# A nanobody against a transglutaminase-like protein

The surface this binder covers is a patchwork of helices, strands and loops, where aromatic and aliphatic side chains lie among polar and charged ones. It belongs to a transglutaminase-like superfamily protein from Virgibacillus chiguensis. The binder is a 112-residue nanobody with three binding loops, CDR1 to CDR3. All structures and binding effects described here are computed predictions, not measurements.

Target sequence: MKKMYIFILLYINLILFDIRLNRRGFNELFSNYSLRYEYPKQLRQVNFTDSRLKKEIETFFEIMDVAIAWYPRKADCLHKTLLGYRYLRKKFSIPVYMVVGVRKFPFEAHAWLKIENDDFFDSEIDTSYLQIILNSNNIVRLGK

Starting nanobody: EVQLVESGGGLVQAGGSLRLSCVASGITLSNNLMAWYRQPPGNERDWVATIYPGYIDYADSVKGRFTVSRDNAKNTLYLQMNSLEPEDTATYYCWDFAFDIWGQGTLVTVSS

Structure prediction before any mutation:
């Protein structure tokens, strides 16, 4: 029952995300998400033995994966990373952060979520070889 | 519709220079992570250069000869290619990380 509501919400947010990305570009969108969701008022202690919280998070991201699969534009690592950052911080109070990393040979670039020193989700690629060039924890407001 | 369009390719003699352009439509390129790739005839696509604020890097084979840059006002990515060699002959593509899209390519031929 609630799953259909979450799906529709996430699909709408994929559309809104793409509109913002088209208009503002990647760097401004990354910075805006970083600053807008930088801290919930009370951060949740990460507890991987809390099976109820873990199941809620898994169910939410399963629905997101379904929404991404039905979405007609390519919406992989970047969409999941930025929307995941928003919802994990706002809805679940989990202190994840966003990173973008690159490697040179062969050149690859990926976005993903981290918590403490670990990757929050398992990656399709080995992120240990990527040089992080962007980190949401390091975004600085520019005084103008 | 989101598109990247490369231009500026052509025939040039060894030692010459060309500037490639990649113009975006339907998206704003401002400060996106973007790259140039090239595909030599009969070979796989090779990375050439990447640009992002605070991060610019090049393949070893082109470092010192090629310069990637952008003009945000024109929504355009550039590749300045100097001291061209016959082995630089390839179809050159631009790529955008956020959209994971490619242009259709522009052919560069370097004659000896």
């Amino acid at each position: 029952m609630k799953k259909m509501y979450i799906f529709i919400l996430l699909y709408i947010n994929l559309i809104l995300f793409d509109i913002r990305l088209n208009r503002r570009g990647f760097n401004e969108l990354f910075s805006n998400y970083s600053l807008r969701y930088e801290y919930p008022k009370q951060l949740r202690q990460v507890n991987f033995t809390d099976s109820r919280l873990k199941k809620e998070i898994e169910t939410f991201f399963e629905i997101m994966d379904v929404a991404i699969a039905w979405y007609p534009r390519k919406a992989d690592c970047l969409h999941k990373t930025l929307l995941g950052y928003r919802y994990l911080r706002k809805k679940f109070s989990i202190p994840v952060y966003m990173v973008v990393g690159v490697r040179k040979f062969p050149f690859e670039a990926h976005a993903w979520l981290k918590i403490e020193n670990d990757d929050f989700f398992d990656s399709e690629i080995d992120t240990s070889y990527l040089q992080i060039i962007l980190n949401s924890n390091n975004i600085v407001r520019l005084g103008k | 519709e989101v598109q990247l369009v490369e231009s500026g390719g052509g025939l040039v003699q060894a030692g010459g220079s060309l500037r490639l352009s990649c113009v975006a439509s339907g998206i704003t390129l401002s400060n996106n992570l973007m790259a140039w790739y090239r595909q030599p005839p009969g070979n796989e696509r090779d990375w050439v250069a990447t640009i992002y604020p605070g991060y610019i890097d090049y393949a070893d084979s082109v470092k010192g000869r090629f310069t990637v840059s952008r003009d945000n006002a024109k929504n355009t990515l550039y590749l300045q290619m100097n001291s061209l060699e016959p082995e630089d002959t390839a179809t050159y593509y631009c790529w955008d990380f956020a959209f994971d899209i490619w242009g259709q390519g522009t052919l560069v031929t370097v004659s000896s």

Residues are numbered sequentially along each chain, without an antibody numbering scheme. Each round changes the best binder so far, called the parent, and compares the variant with it.

## The three loops on the target's face

Problem 1. Would changing tyrosine 52 to leucine and alanine 98 to valine likely compromise the binder's hold on the target?

Solution. Yes, severely, according to the prediction, so the parent stays. Its Tyr52, in CDR2, lies against the target's Phe26, Ile133 and Leu134 and hydrogen-bonds to Asn27. Its Ala98, in CDR3, meets the target's Leu21 and Phe26. Losing a flat ring could hurt, as could crowding a snug site with valine, but the variant has no reliable docked structure to tell us which.

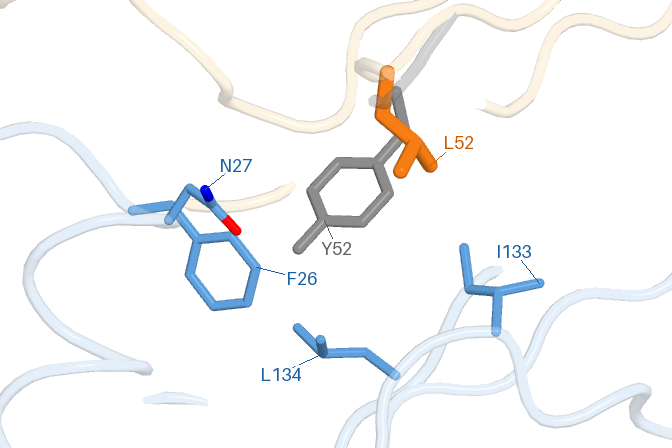
Tyrosine 52 to leucine, overlaid on the parent's pose near the target's Phe26, Asn27, Ile133 and Leu134, with the old side chain gray, the new one orange and target residues blue. Here and below, any dashes link polar atoms that lie close in one sampled model; only those that persist from model to model count as bonds in the text.

Problem 2. Does changing threonine 28 to tyrosine and tyrosine 55 to leucine weaken the predicted interaction?

Solution. Yes, it greatly weakens the modelled interaction, and both changes are dropped. In the parent, Thr28 of CDR1 hydrogen-bonds to the backbone of the target's Asn22 and Arg23, while Tyr55 of CDR2 covers the target's Val102 and Ile133. The variant's placement is uncertain, and this round cannot separate the two changes.

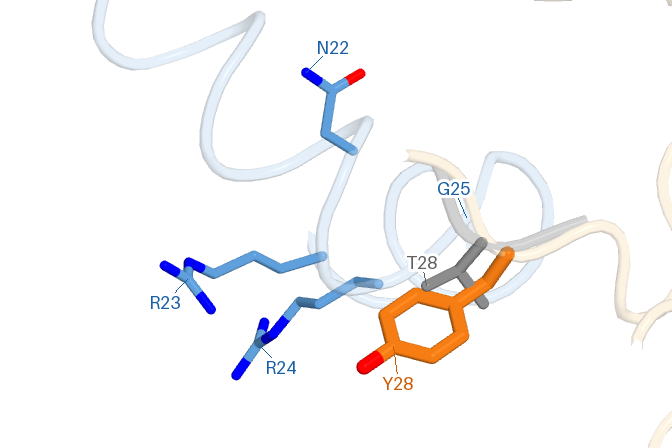
Threonine 28 to tyrosine, beside the target's Asn22, Arg23, Arg24 and Gly25.

Problem 3. Determine whether predicted binding rises after changing aspartate 100 to tyrosine.

Solution. Yes, it is predicted to rise, and this variant becomes the parent. The binder's Asp100, in CDR3, forms a salt bridge with the target's Lys74, whereas tyrosine only grazes that lysine. The contacts do not explain the gain, though an exposed salt bridge can be worth little because water competes for both charges.

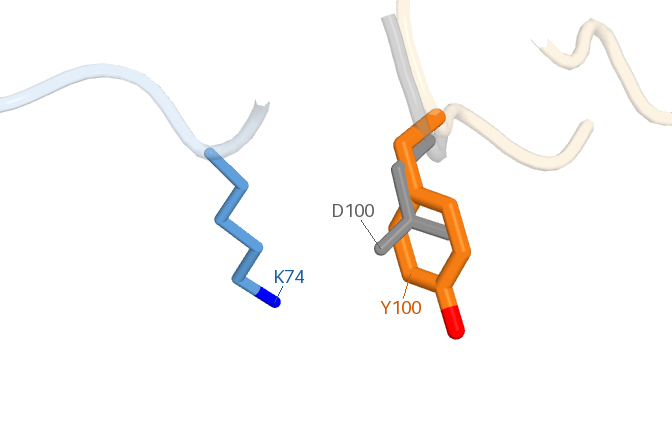
Aspartate 100 to tyrosine, with the target's Lys74.

Problem 4. Would changing leucine 33 to glycine and threonine 50 to leucine likely loosen the binder's hold?

Solution. Yes, the hold would probably suffer badly, so neither change is kept. The parent's Leu33 touches the target's Ala109, and its Thr50 rests on the target's Phe107. No dependable complex emerges for the variant. Glycine may leave a cavity, or leucine may be too bulky beside the ring.

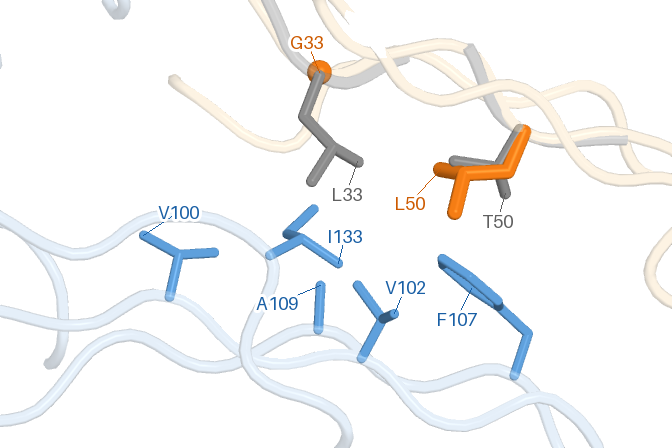
Leucine 33 to glycine and threonine 50 to leucine, overlaid on the parent's pose near the target's Val100, Val102, Phe107, Ala109 and Ile133.

Problem 5. Does changing tyrosine 55 to leucine, on its own, weaken the modelled interaction?

Solution. Yes, the predicted loss is large, and Tyr55 stays. Leucine still reaches the target's Ile133 but no longer its Val102. The binder's Tyr37 and Trp95 now meet the target's Phe107, and its Trp47 meets Phe105. Meanwhile the target's Lys104 loses its hydrogen bond to the binder's Tyr58 backbone and its salt bridge to Asp60. This suggests that the broad ring, by spanning two strand residues, helps seat the whole nanobody.

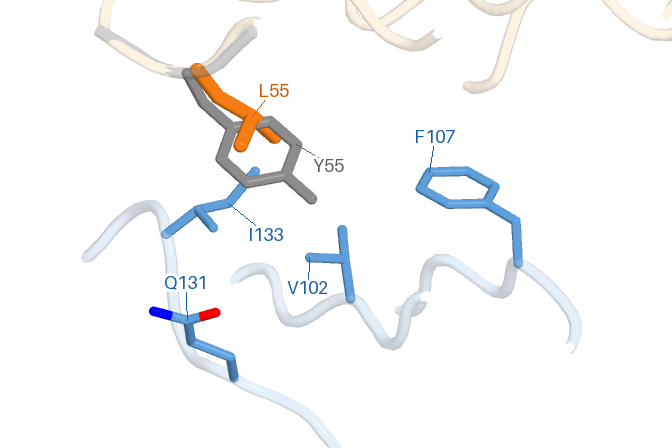
Tyrosine 55 to leucine, with the target's Val102, Phe107, Gln131 and Ile133.

## CDR3 and CDR1 around the target's Phe26

Problem 6. Determine whether computed binding rises after changing phenylalanine 97 to tryptophan.

Solution. Yes, computed binding rises, giving a new parent. The binder's Phe97 sits in a pocket formed by the target's Cys77, Val100, Ala109 and His110. Tryptophan gives up Cys77, keeps the others, reaches Phe26 and Ala111, and hydrogen-bonds to the Ala109 backbone. The binder's Leu33 also comes to rest on the target's Phe107. The larger ring plausibly fills the pocket better while supplying an NH donor that phenylalanine lacks.

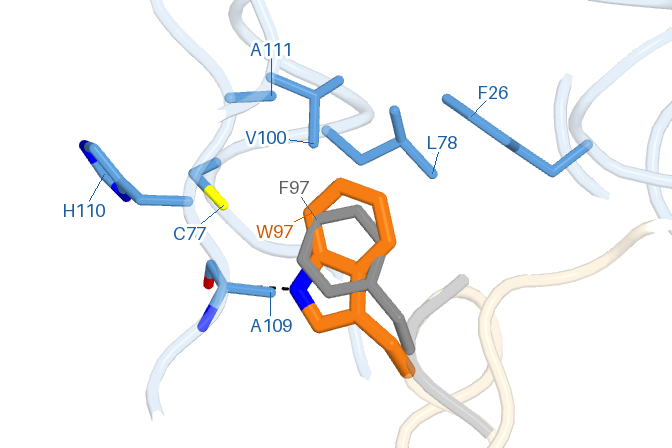
Phenylalanine 97 to tryptophan, among the target's Phe26, Cys77, Leu78, Val100, Ala109, His110 and Ala111.

Problem 7. Would changing asparagine 31 to arginine likely compromise the hold?

Solution. Yes, it would likely weaken, so the parent stands. Either side chain at this CDR1 position leans on the target's Asn27, and the variant even adds contact between the binder's Tyr100 and the target's Asp76. The contacts leave the decline unexplained, although a long, charged side chain may fit poorly here.

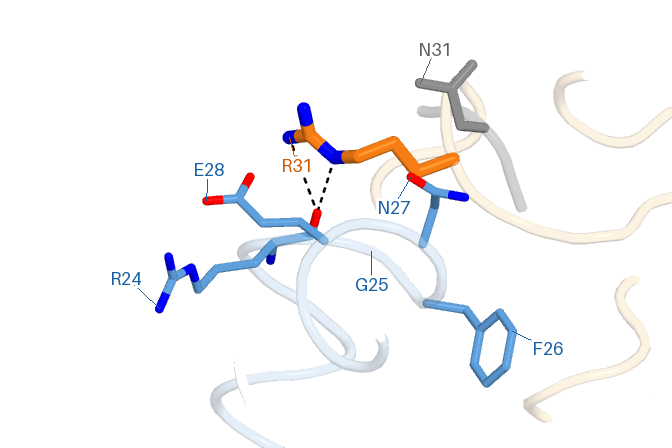
Asparagine 31 to arginine, beside the target's Arg24, Gly25, Phe26, Asn27 and Glu28.

Problem 8. Does changing tryptophan 97 to leucine weaken the predicted interaction?

Solution. Yes, it weakens sharply in the model, and tryptophan is retained. The variant finds no convincing position on the target. Leucine is hydrophobic, but it is much smaller and its side chain cannot hydrogen-bond to the target's Ala109. Greasiness alone appears insufficient for this pocket.

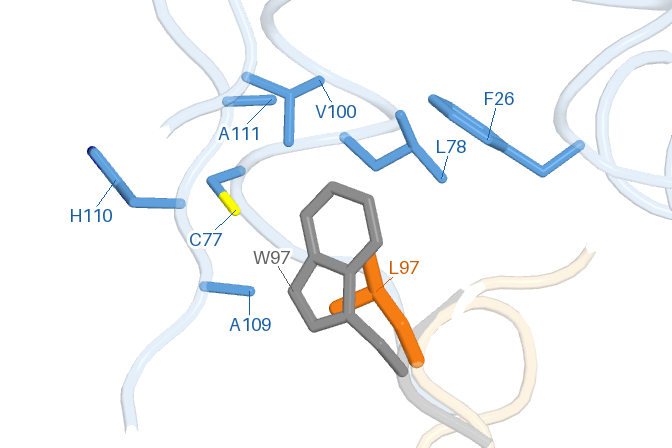
Tryptophan 97 to leucine, overlaid on the parent's pose among the target's Phe26, Cys77, Leu78, Val100, Ala109, His110 and Ala111.

Problem 9. Determine whether predicted binding rises after changing threonine 28 to isoleucine and tryptophan 97 to glycine.

Solution. No, it is predicted to fall steeply, and the pair is discarded. The complex cannot be modelled with confidence. Isoleucine lacks the hydroxyl that Thr28 offers to the target's backbone at Asn22 and Arg23, and glycine would leave the pocket empty. The previous round makes losing Trp97 the likelier cause, but isoleucine's share is unknown.

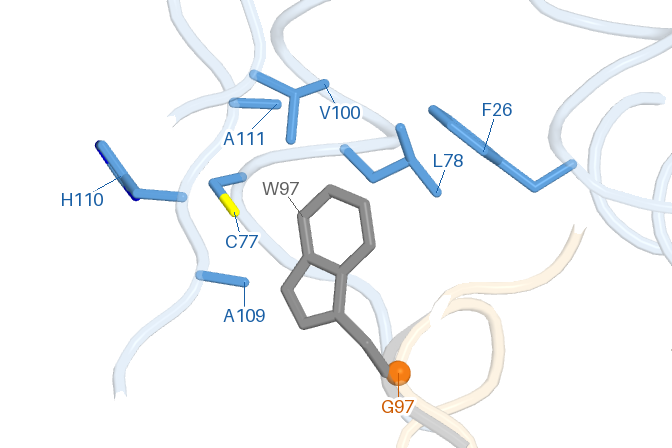
Tryptophan 97 to glycine, overlaid on the parent's pose among the target's Phe26, Cys77, Leu78, Val100, Ala109, His110 and Ala111.

Problem 10. Would changing leucine 33 to arginine and tryptophan 97 to methionine likely compromise the hold?

Solution. Yes, a much weaker hold is expected, and the parent carries on. Again there is no trustworthy docked structure. Arginine would put a charge where the binder's Leu33 meets the target's Phe107, and flexible methionine would replace a broad, rigid ring. Either could be responsible.

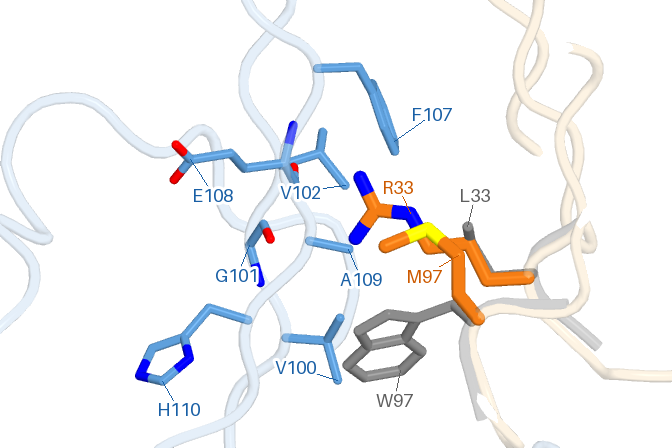
Tryptophan 97 to methionine and leucine 33 to arginine, overlaid on the parent's pose near the target's Val100, Gly101, Val102, Phe107, Glu108, Ala109 and His110.

## The helical edge and the neighbouring strands

Problem 11. Does changing asparagine 31 to serine and tyrosine 52 to phenylalanine weaken the modelled interaction?

Solution. No, the modelled interaction tightens, and both changes enter the parent. Where Asn31 only leans on the target's Asn27, Ser31 also nestles against Gly25 and hydrogen-bonds to the target backbone at Arg24, Phe26, Asn27 and Glu28. A short hydroxyl side chain seems well suited to approaching this turn.

The binder's Phe52 loses tyrosine's hydrogen bond to the target's Asn27 but lies against it, still covering Phe26, Ile133 and Leu134. The binder's Pro53 also reaches Asn27, while its Thr28 loses a hydrogen bond to Asn22. Neither change is tested alone, so the credit belongs to the pair.

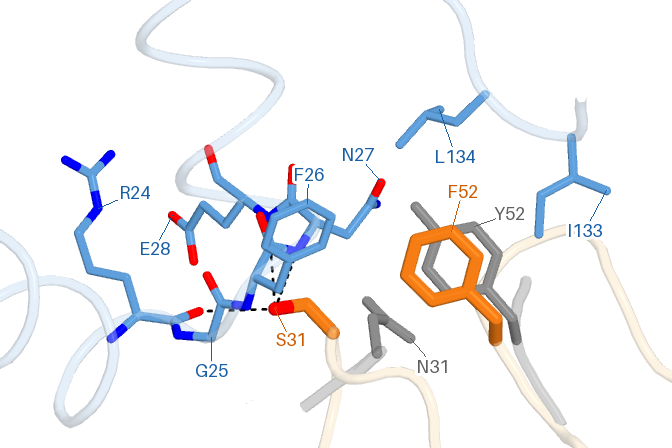
Tyrosine 52 to phenylalanine and asparagine 31 to serine, with the target's Arg24, Gly25, Phe26, Asn27, Glu28, Ile133 and Leu134.

Problem 12. Determine whether computed binding rises after changing threonine 50 to isoleucine and phenylalanine 99 to histidine.

Solution. No, computed binding falls a long way, and neither change survives. Ile50 touches the target's Phe107 as threonine does. In CDR3, His99 keeps phenylalanine's contact with the target's Leu21 but trades packing on Asn22 for a hydrogen bond. The binder's Thr28 gains contact with the target's Arg24, yet its Tyr58 and Asp60 lose their bonds to the target's Lys104. Extra bulk at 50 may shift the binder, or a polar ring at 99 may suit the helix less well.

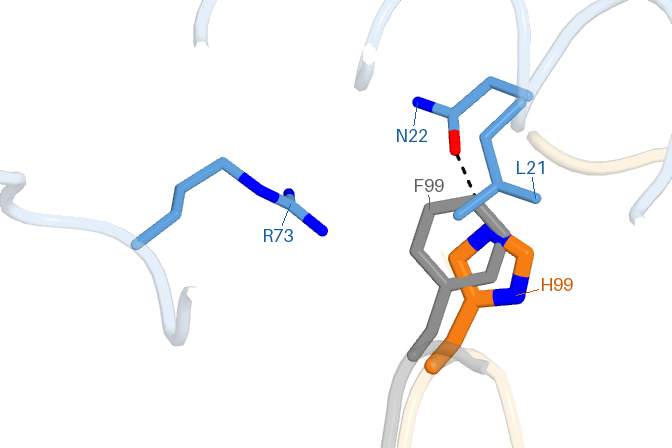
Phenylalanine 99 to histidine, with the target's Leu21, Asn22 and Arg73.

Problem 13. Would changing threonine 28 to asparagine likely compromise the hold?

Solution. Unlikely; the hold probably stays about the same, so the parent keeps threonine. Asparagine forfeits the hydrogen bond to the target's Arg23 backbone and just brushes Asn22, while the backbone of the binder's Ala98 gains a hydrogen bond to the target's Arg73. Either the bond from Thr28 matters little or the new one offsets its loss.

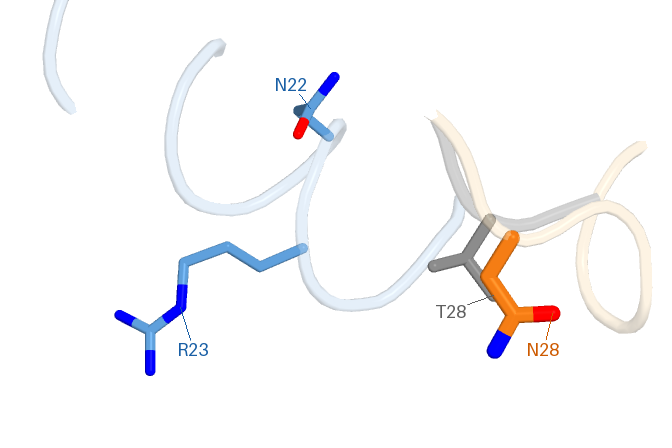
Threonine 28 to asparagine, beside the target's Asn22 and Arg23.

Problem 14. Does changing methionine 34 to isoleucine and phenylalanine 99 to tryptophan weaken the predicted interaction?

Solution. No, it is predicted to tighten, and the pair is carried forward. Trp99 keeps phenylalanine's contacts with the target's Leu21 and Asn22 and extends to Asp18 and Arg73. New hydrogen bonds join the backbone of the binder's Gly26 to the target's Asn22, and that of its Ala98 to Arg73. The wider ring is an appealing explanation, since position 34 makes no lasting target contact before or after, but isoleucine could help indirectly by shaping CDR1.

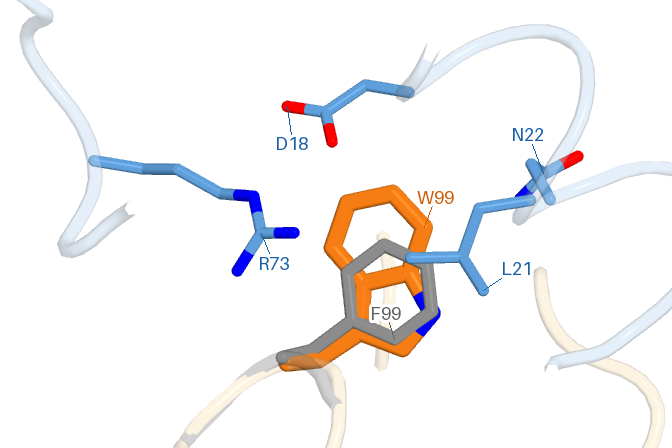
Phenylalanine 99 to tryptophan, with the target's Asp18, Leu21, Asn22 and Arg73.

Problem 15. Determine whether modelled binding rises after changing tyrosine 55 to leucine and tryptophan 97 to methionine.

Solution. No, modelled binding drops heavily, and the parent stays. Met97 touches the target's Phe26 and Ala109 but loses Leu78, Val100, His110, Ala111 and the backbone hydrogen bond. Leu55 again misses the target's Val102. The binder's Thr28 and Tyr37 gain contacts with the target's Asn22 and Phe107 respectively, while its Tyr58 and Asp60 let go of Lys104. Much of this echoes round 5, so methionine cannot take all the blame.

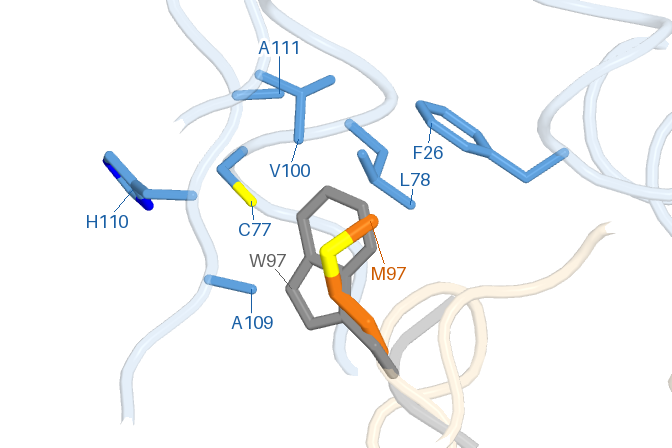
Tryptophan 97 to methionine, among the target's Phe26, Cys77, Leu78, Val100, Ala109, His110 and Ala111.

## The whole interface

The best design is the one from round 14, carrying Ser31, Ile34, Phe52, Trp97, Trp99 and Tyr100. It is predicted to bind far better than the starting nanobody, and its interface is modelled with confidence.

Final nanobody: EVQLVESGGGLVQAGGSLRLSCVASGITLSSNLIAWYRQPPGNERDWVATIFPGYIDYADSVKGRFTVSRDNAKNTLYLQMNSLEPEDTATYYCWDWAWYIWGQGTLVTVSS

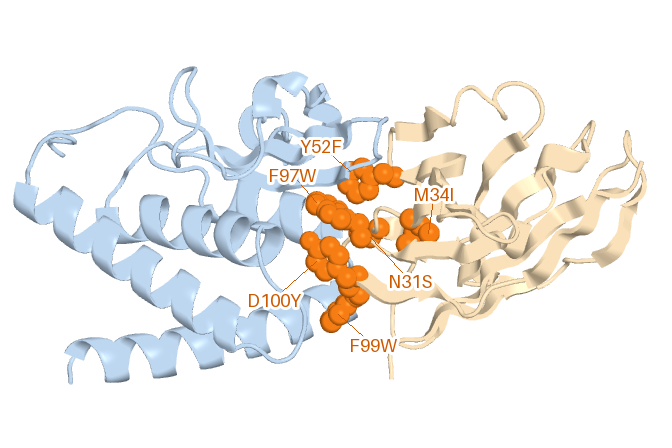
The whole final complex, with the target pale blue, the binder pale orange and the side chains that differ from the start as orange spheres.

The predictions favor aromatic rings on this target's hydrophobic patches. The clearest case is tryptophan at binder position 97, which fills the pocket between the target's Phe26, Leu78, Val100 and Ala109 to Ala111 and hydrogen-bonds to its backbone. Binder Tyr55 spans the target's Val102 and Ile133. With evidence only from paired changes, the predictions also favor Phe52 over the target's Phe26 and Leu134, Trp99 along the helix at Leu21, and a small Ser31 against the backbone from Arg24 to Glu28.

At the edges, the favored designs keep binder Leu33, Trp47 and Thr50 against the target's Phe107, and binder Asp57, Tyr58 and Asp60 around its Lys104. Binder position 28 accepts threonine or asparagine, and position 100 does better with tyrosine than with a salt-bridging aspartate.

The predictions argue against leucine at binder position 55 or 97 and arginine at 31. More tentatively, they discourage any non-aromatic residue at 52 or 97, larger side chains at 50, and changes that loosen the binder's contacts with the target's Lys104.